Biochemist: The target is a DUF2283 domain-containing protein: MNESIEVTYYIKTLEGLFLTNIPKEPSDATYHASRPREYNGLENVNVDWEKHLVVVIETITHKKYKTVSPSELEVIESD

The starting antibody Fv, with VH and VL each numbered sequentially, is: VH: EVQLVQSGPELKKPGASVKVSCKASGYTFTDHAINWVRQAPGQGLEWMGWIEIDDGEPTYADDFKGRFVFSLDTSVSTAYLQISSLKAEDTAVYYCERLSEDNNWGQGTLVTVSS VL: DIQVTQSPSSLSASVGDRVTITCITSTDVDSFFNWYQQKPGKVPKLLISGGSRLKPGVPSRFSGSGSGTDFTLTISSLQPEDVATYYCLQTGSDYRTFGQGTKVEIK

Backbone model:
């Protein structure tokens, strides 16, 4: 049970442009050439789906647990 | 009707600068990035980069980092390509294109660099 | 840095011939691939996007196929008005890369 999978999406036009908003209507869609938005779901995205492709992103997280004494660590710094 | 109208041909000497304009009409200018493409005489198409119109952020192809500068003036719906320190090999037709699902190109601007 | 190799660089065919133009990318670009036609003295015209989606108004004798790294433009029956240079364009990265072009002529 040390593995989890999350699925997110990019949405691109057939011409290679990235959708950047959640349009209420297809005419409200906004696009960038190189700055994609990750979508958690597609159900509220109102575009002409015949003119778009979906890039499926699977993020797999593996956790490893190791217990150490504080003296075994070099430096603990906050980011 | 979407139109991109570019400035007229330029004849320049090596070392000079040139600024090509690309005036857009028939759509909301800030909704679409502007792409720049070069075509040297008798040669193929070369992607130069684009400028995002909403914040003016440019992206340049590697060969065009340096002397080539994209800019814009949203008050007149116009994108610009400036080339400094012109060289003979900069002689080409320069196109602007609206990045969209449509086929919207400017008519091209011939820049000729010769002694 | 995605390289695009387009072949052939030129071809000559008879009216009615089937013509095939190929582009190969150095990296998988999924279906993010366009084809353009440029007639002498004219601006480029987008024919196909998404590898295979024909743009409105483009004659049905044009078709695109392929995904990943290998892409093909086919003209099923060459017509006199198809004399042009054809370019492919990869759009699968932050950069865009044109193929070198294929000049199509009639014998």
């Amino acid at each position: 049970m040390n593995e989890s999978i999350e699925v997110t999406y990019y949405i691109k036009t057939l011409e290679g442009l990235f959708l950047t908003n959640i349009p209420k209507e297809p005419s409200d869609a906004t696009y960038h050439a190189s700055r994609p938005r990750e979508y958690n779901g597609l159900e509220n995205v109102n575009v002409d789906w015949e003119k778009h492709l979906v890039v499926v992103i699977e993020t797999i997280t593996h956790k490893k647990y190791k217990t150490v004494s504080p003296s075994e660590l070099e430096v603990i710094e906050s980011d | 009707e979407v139109q991109l109208v570019q400035s007229g041909p330029e004849l320049k000497k090596p070392g000079a600068s040139v600024k090509v304009s690309c005036k857009a009409s028939g759509y909301t200018f800030t909704d679409h990035a502007i792409n720049w493409v070069r075509q040297a005489p008798g040669q193929g198409l070369e992607w130069m980069g684009w400028i995002e119109i909403d914040d003016g952020e440019p992206t340049y192809a590697d060969d065009f980092k340096g002397r080539f500068v994209f800019s814009l003036d949203t008050s007149v719906s116009t994108a610009y390509l400036q080339i400094s320190s012109l060289k003979a090999e900069d002689t080409a037709v320069y196109y602007c294109e609206r990045l969209s699902e449509d086929n919207n190109w400017g008519q091209g601007t011939l820049v000729t660099v010769s002694s | 840095d995605i390289q695009v190799t387009q072949s052939p660089s030129s071809l000559s065919a008879s009216v009615g011939d089937r013509v095939t133009i190929t582009c190969i990318t150095s990296t998988d670009v999924d279906s993010f691939f366009n084809w353009y036609q440029q007639k002498p003295g004219k601006v480029p015209k987008l024919l196909i996007s998404g590898g295979s989606r024909l743009k409105p108004g483009v004659p049905s004798r044009f078709s695109g196929s392929g995904s990943g790294t290998d892409f093909t433009l086919t003209i099923s029956s060459l017509q006199p008005e198809d004399v042009a240079t054809y370019y492919c364009l990869q759009t699968g990265s932050d950069y865009r890369t044109f193929g070198q072009g294929t000049k199509v002529e009639i014998k």

Structural biologist: All structures and effects here come from computational prediction, and real binding may differ.

Biochemist: The first step is VL Gly92Glu in CDR-L3. The starting design has no reliable docking position, so the glycine has no known partner. What does this do to affinity?

Structural biologist: Nothing meaningful; predicted affinity holds steady. Adding an acidic side chain leaves the placement just as uncertain. The starting design remains the template, the best so far on which each step builds.

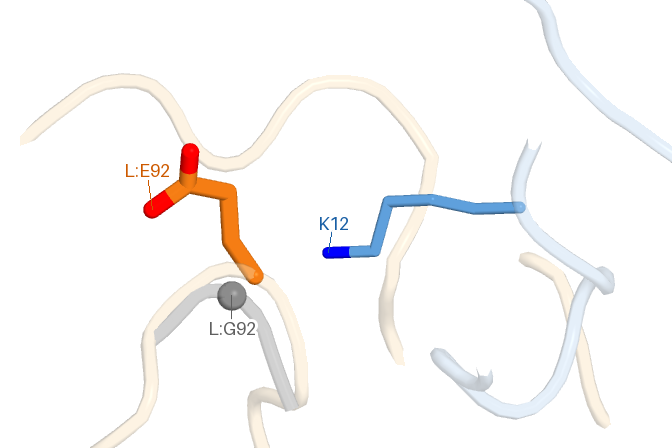
VL Gly92Glu near target Lys12, with the old side chain gray, the new one orange and target residues blue. Throughout, dashed lines are the polar contacts of just the one model drawn; the text goes by what most predictions agree on, which may be fewer bonds.

Biochemist: Would VL Thr91Leu next door, also without an assigned contact, help or hurt?

Structural biologist: Hurt, by prediction, so Thr91 stays. Leucine trades a hydroxyl for hydrophobic bulk, but the complex is too uncertain to show why that matters.

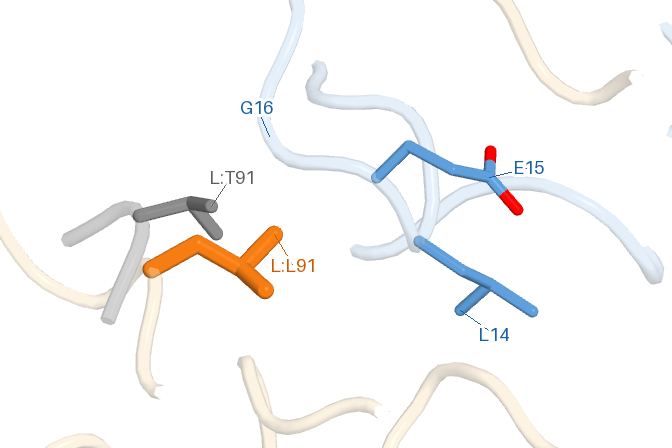
VL Thr91Leu with target Leu14, Glu15 and Gly16.

Biochemist: VH Glu52Val in CDR-H2 with VH Glu101Leu in CDR-H3, neither glutamate having a defined partner: keep or toss?

Structural biologist: Toss; modelled binding worsens. Two charges give way to hydrophobic groups, and the antibody still finds no settled position. I can't divide the blame between them.

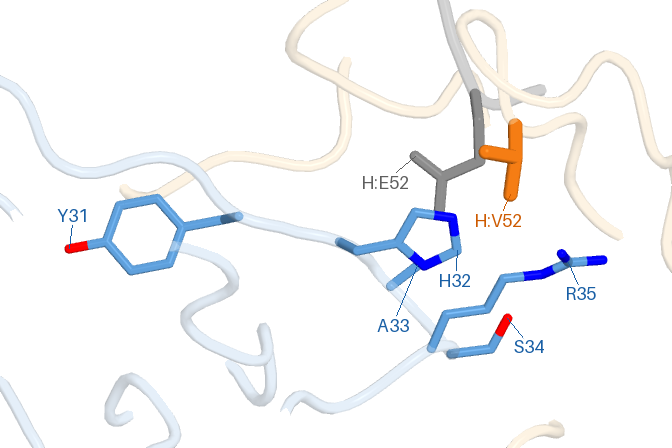
VH Glu52Val with target residues Tyr31 to Arg35.

Biochemist: Back to VL Thr91, still with no known contact. Is Thr91Lys harmful or helpful?

Structural biologist: It is predicted to be harmful and is dropped. No contacts explain this, but lysine and leucine are both longer than threonine, so space may be limited.

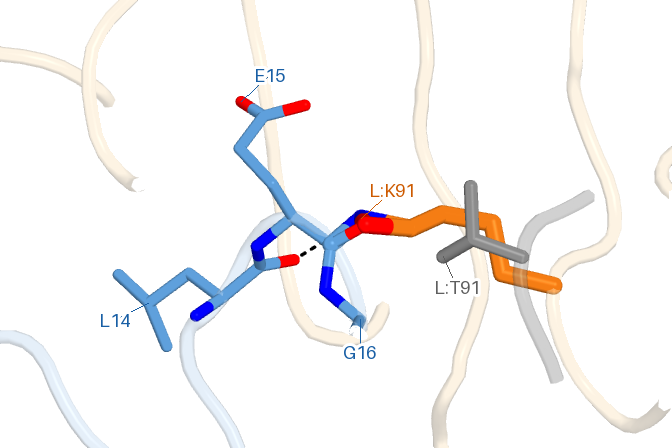
VL Thr91Lys with target Leu14, Glu15 and Gly16.

Biochemist: VL Arg53 in CDR-L2 has no established partner either. Is complex formation favoured or disfavoured by Arg53Pro?

Structural biologist: Neither, in the model, and the template keeps arginine. With docking unresolved both ways, this says little about the position.

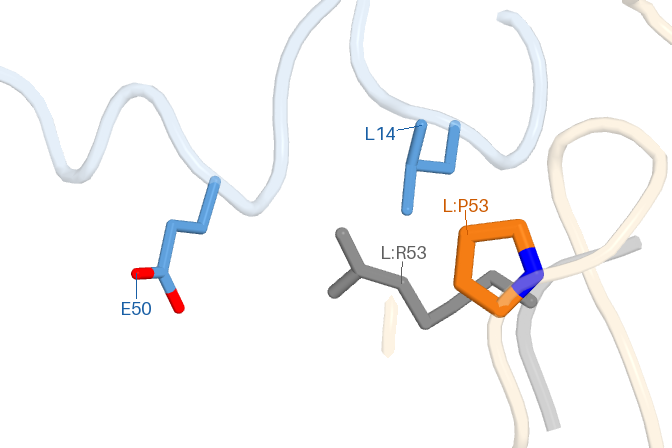
VL Arg53Pro with target Leu14 and Glu50.

Biochemist: What does VL Ser31Arg in CDR-L1 do to affinity? The serine has no assigned contact.

Structural biologist: It raises predicted affinity, and this becomes the template. The antibody now takes a defined position, with VL Arg31 resting against target Leu53. Arginine's long hydrocarbon stem can probably reach a hydrophobic surface that serine cannot.

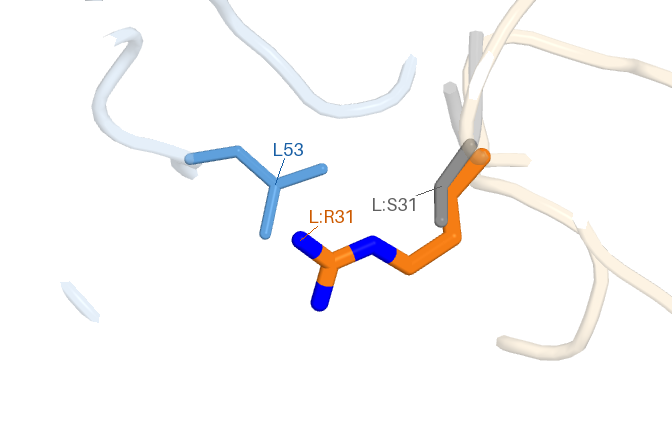
VL Ser31Arg with target Leu53.

Biochemist: In that template, VL Gly50 in CDR-L2 hydrogen-bonds to target Leu14, backbone to backbone. Would Gly50Leu help or hurt?

Structural biologist: Hurt badly, according to the prediction, so glycine stays. The defined docking disappears. Backbone pairing needs a close approach, which a leucine side chain probably obstructs.

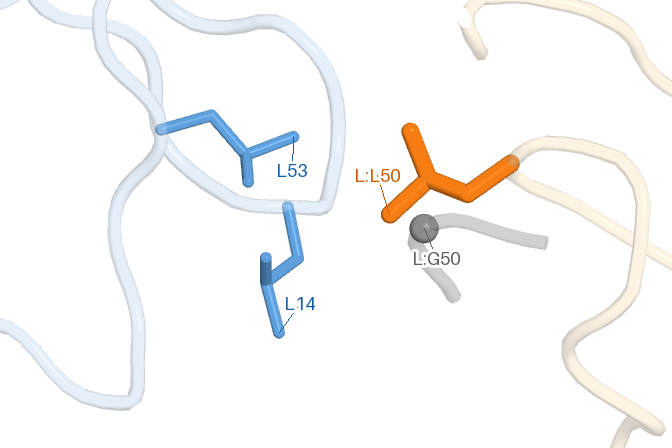
VL Gly50Leu with target Leu14 and Leu53.

Biochemist: Next is VH Glu52Ser with the framework mutation VL Ser49Pro. Glu52 lies against target His32 and Ala33, hydrogen-bonding to the backbone of Ala33 and Ser34 and to the Ser34 side chain. Ser49 touches target Leu14 and Glu15 and hydrogen-bonds to the latter. Keep or toss?

Structural biologist: Toss; computed binding worsens sharply, and the placement becomes unreliable. Serine may be too short to stand in for glutamate, while proline has no hydroxyl and constrains the backbone. Either could be responsible.

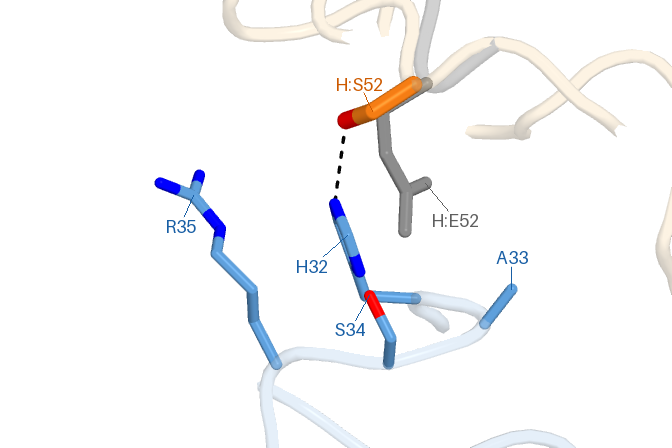
VH Glu52Ser with target His32, Ala33, Ser34 and Arg35.

Biochemist: Is VH Glu52Gln alone, starting from those same contacts, harmful or helpful?

Structural biologist: Harmful in the prediction, again without a settled complex, so glutamate stays. Glutamine is nearly the same size, but swaps a charged hydrogen-bond acceptor for a neutral amide. The target loop probably prefers a carboxylate, which valine and serine also lack.

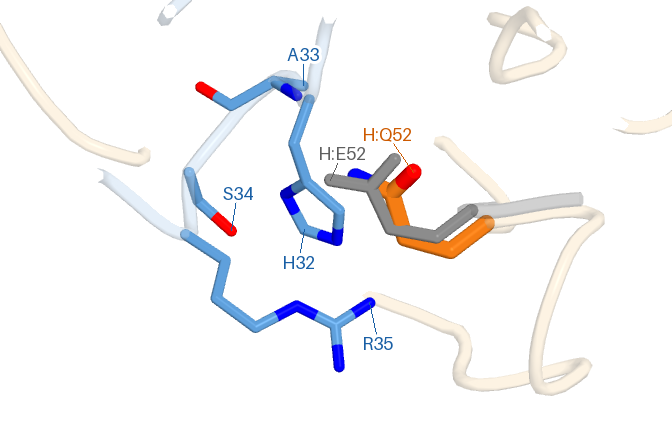
VH Glu52Gln with target His32, Ala33, Ser34 and Arg35.

Biochemist: VL Lys55 in CDR-L2 forms a salt bridge with target Glu15. Is complex formation favoured or disfavoured by Lys55Asn?

Structural biologist: Strongly disfavoured in the model, and lysine is retained. The antibody loses its defined position. Asparagine is short and neutral, so it likely leaves target Glu15 without a compensating charge.

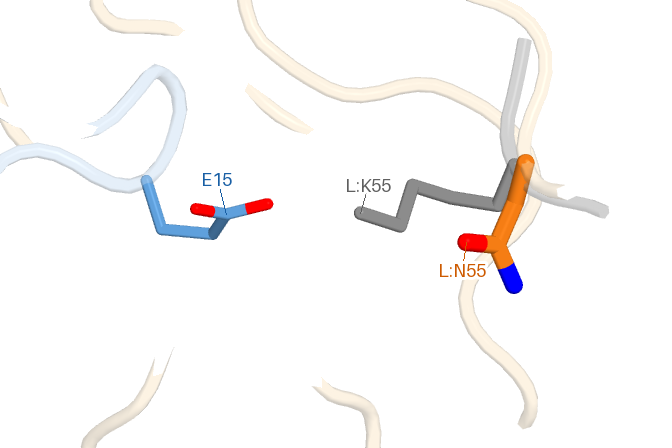
VL Lys55Asn with target Glu15.

Biochemist: VH Asp31 in CDR-H1 only grazes target Tyr31. What does Asp31Gln do to affinity?

Structural biologist: Predicted affinity rises, giving a new template. VH Gln31 hydrogen-bonds to the backbone of target Ser27, Asp28 and Ala29, leans on Thr30, and pairs its own backbone with that of Tyr31. Its extra length and donor amide probably suit exposed carbonyls better than aspartate does.

Elsewhere, VH His32 meets target Tyr31, VL Phe32 exchanges target Val55 for Gly16, and VL Thr91 bonds to the target Glu15 backbone. VH Glu101 no longer sits close to that glutamate's like charge, though VH Glu52 loses its bond to the target Ser34 side chain.

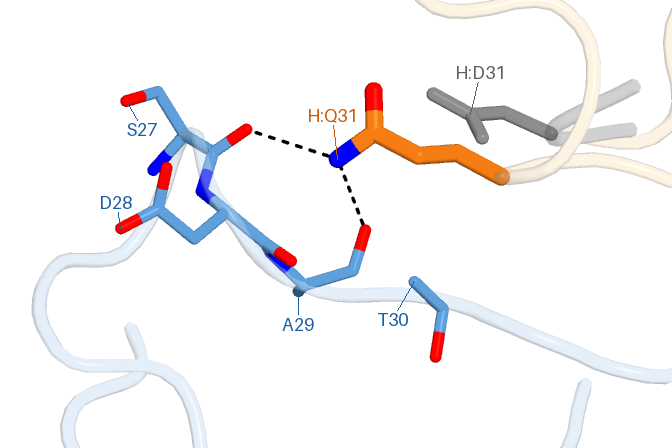
VH Asp31Gln with target Ser27, Asp28, Ala29 and Thr30.

Biochemist: So VL Thr91 now hydrogen-bonds to the backbone of target Glu15. Would Thr91Ala help or hurt?

Structural biologist: Help, by prediction, and alanine joins the template. It only brushes target Lys12, Glu15 and Gly16, but VL Asn34 takes over bonding to the Glu15 backbone. Target Arg35 also gains packing from VH Glu52 and a salt bridge from VH Asp54. A smaller residue may let the surfaces settle together, consistent with leucine and lysine faring worse in the starting design.

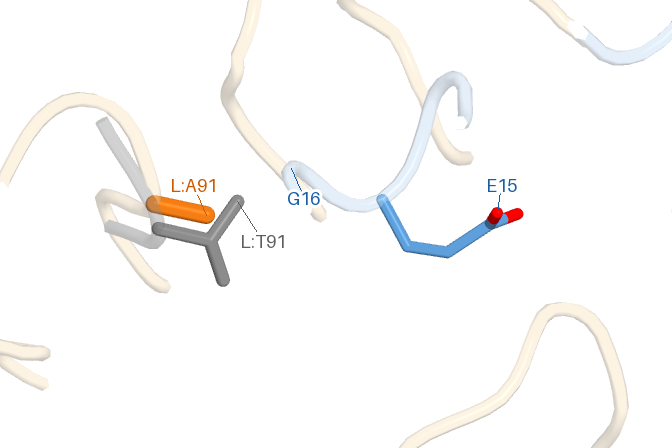
VL Thr91Ala with target Glu15 and Gly16.

Biochemist: Now VH Thr59Asp in CDR-H2 with VL Arg96Lys in CDR-L3. Thr59 makes glancing contact with target Ser34, and Arg96 hydrogen-bonds to the target Gly16 backbone. Keep or toss?

Structural biologist: Toss; predicted binding is much worse. Asp59 has no lasting contact, and Lys96 merely skims target Gly16 and Ala33. VL Arg31 gains packing on target Leu53, but VH Glu52 loses its packing on target Ala33, as VL Phe32 does on Gly16. Lysine may lack the reach and bonding geometry of arginine, though the pairing prevents blaming it alone.

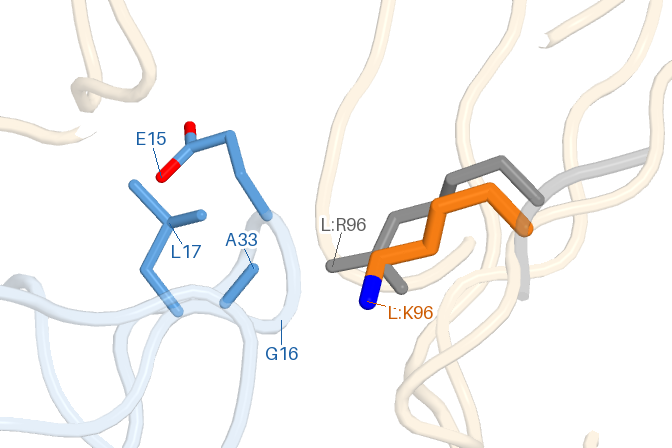
VL Arg96Lys with target Glu15, Gly16, Leu17 and Ala33.

Biochemist: VH Ser100 in CDR-H3 lightly touches target Glu15 and Leu17. Is Ser100Ile harmful or helpful?

Structural biologist: Harmful, as modelled, so serine stays. Isoleucine does pack against target Leu17, but VH Leu99 loses that same contact, and VH Glu52 and Asp54 let go of target Arg35. The added bulk seems to displace a neighbour and shift the interface.

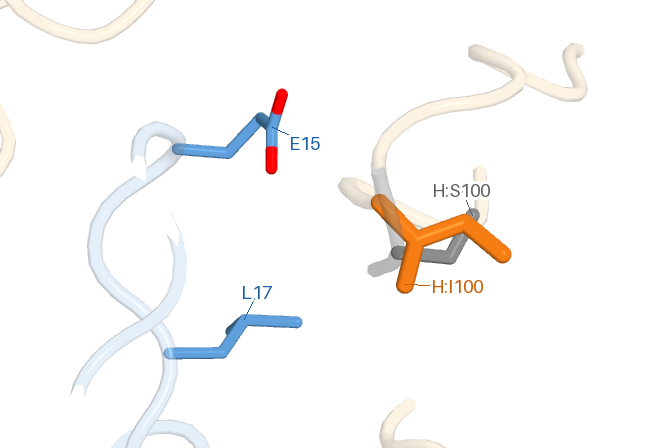
VH Ser100Ile with target Glu15 and Leu17.

Biochemist: Neither VH Asn103 in CDR-H3 nor VL Phe33 in CDR-L1 consistently touches the target. Is complex formation favoured or disfavoured by VH Asn103Ser with VL Phe33Leu?

Structural biologist: Favoured in the prediction, and both enter the template. Neither new residue makes steady contact. However, VL Arg31 packs on target Leu53, VL Phe32 gains target Leu14, and VH Glu57 meets target Arg35, while VH Glu52 and Asp54 lose their contacts with that arginine. The smaller side chains may reposition the loops indirectly, but I can't credit either one.

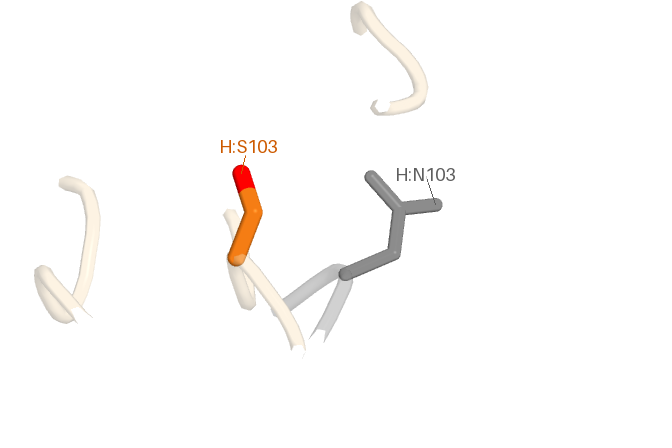
VH Asn103Ser, with no target residue close enough to be drawn.

Biochemist: Which design is best overall?

Structural biologist: That last template, carrying VH Asp31Gln and Asn103Ser with VL Ser31Arg, Phe33Leu and Thr91Ala. It is predicted to bind far better than the start, with moderate confidence in its interface.

Its sequence is: VH: EVQLVQSGPELKKPGASVKVSCKASGYTFTQHAINWVRQAPGQGLEWMGWIEIDDGEPTYADDFKGRFVFSLDTSVSTAYLQISSLKAEDTAVYYCERLSEDSNWGQGTLVTVSS VL: DIQVTQSPSSLSASVGDRVTITCITSTDVDRFLNWYQQKPGKVPKLLISGGSRLKPGVPSRFSGSGSGTDFTLTISSLQPEDVATYYCLQAGSDYRTFGQGTKVEIK

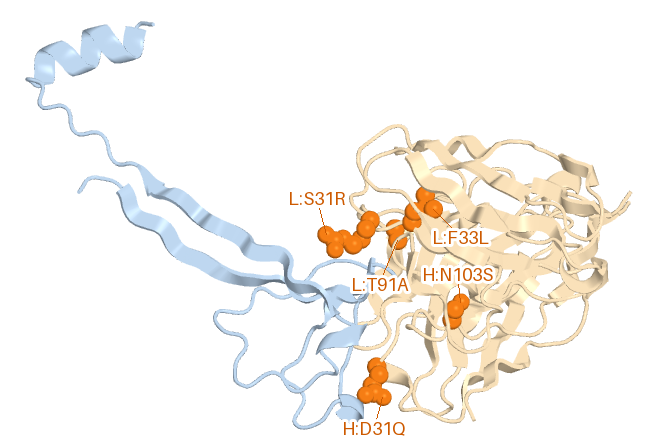
The final complex, with the target pale blue, the binder pale orange and side chains that differ from the start as orange spheres.

Biochemist: What does this target want from a binder?

Structural biologist: The predictions favour a close fit to two stretches rich in available backbone groups. Around target Leu14 to Gly16, they favour glycine at VL 50 for backbone pairing, a small residue at VL 91, and a positive charge at VL 55 facing target Glu15. VL Asn34, Ser49 and Arg96 supply hydrogen bonds there. Nearby, VL Arg31 and Phe32 cover target Leu53, VH Leu99 covers target Leu17, and VH Glu101 forms a salt bridge with target Lys51.

Along target Ser27 to Arg35, they favour a long, neutral amide at VH 31 and a carboxylate at VH 52, both bonding to backbone. VH Trp50 packs on target Ala33, and acidic VH Asp55 pairs with target Arg35.

They argue against bulk at VL 50, VL 91 and VH 100, and against removing the charge at VH 52 or VL 55. Even a mild substitution or an added hydrophobic contact can lower predicted affinity if it disturbs the surrounding fit.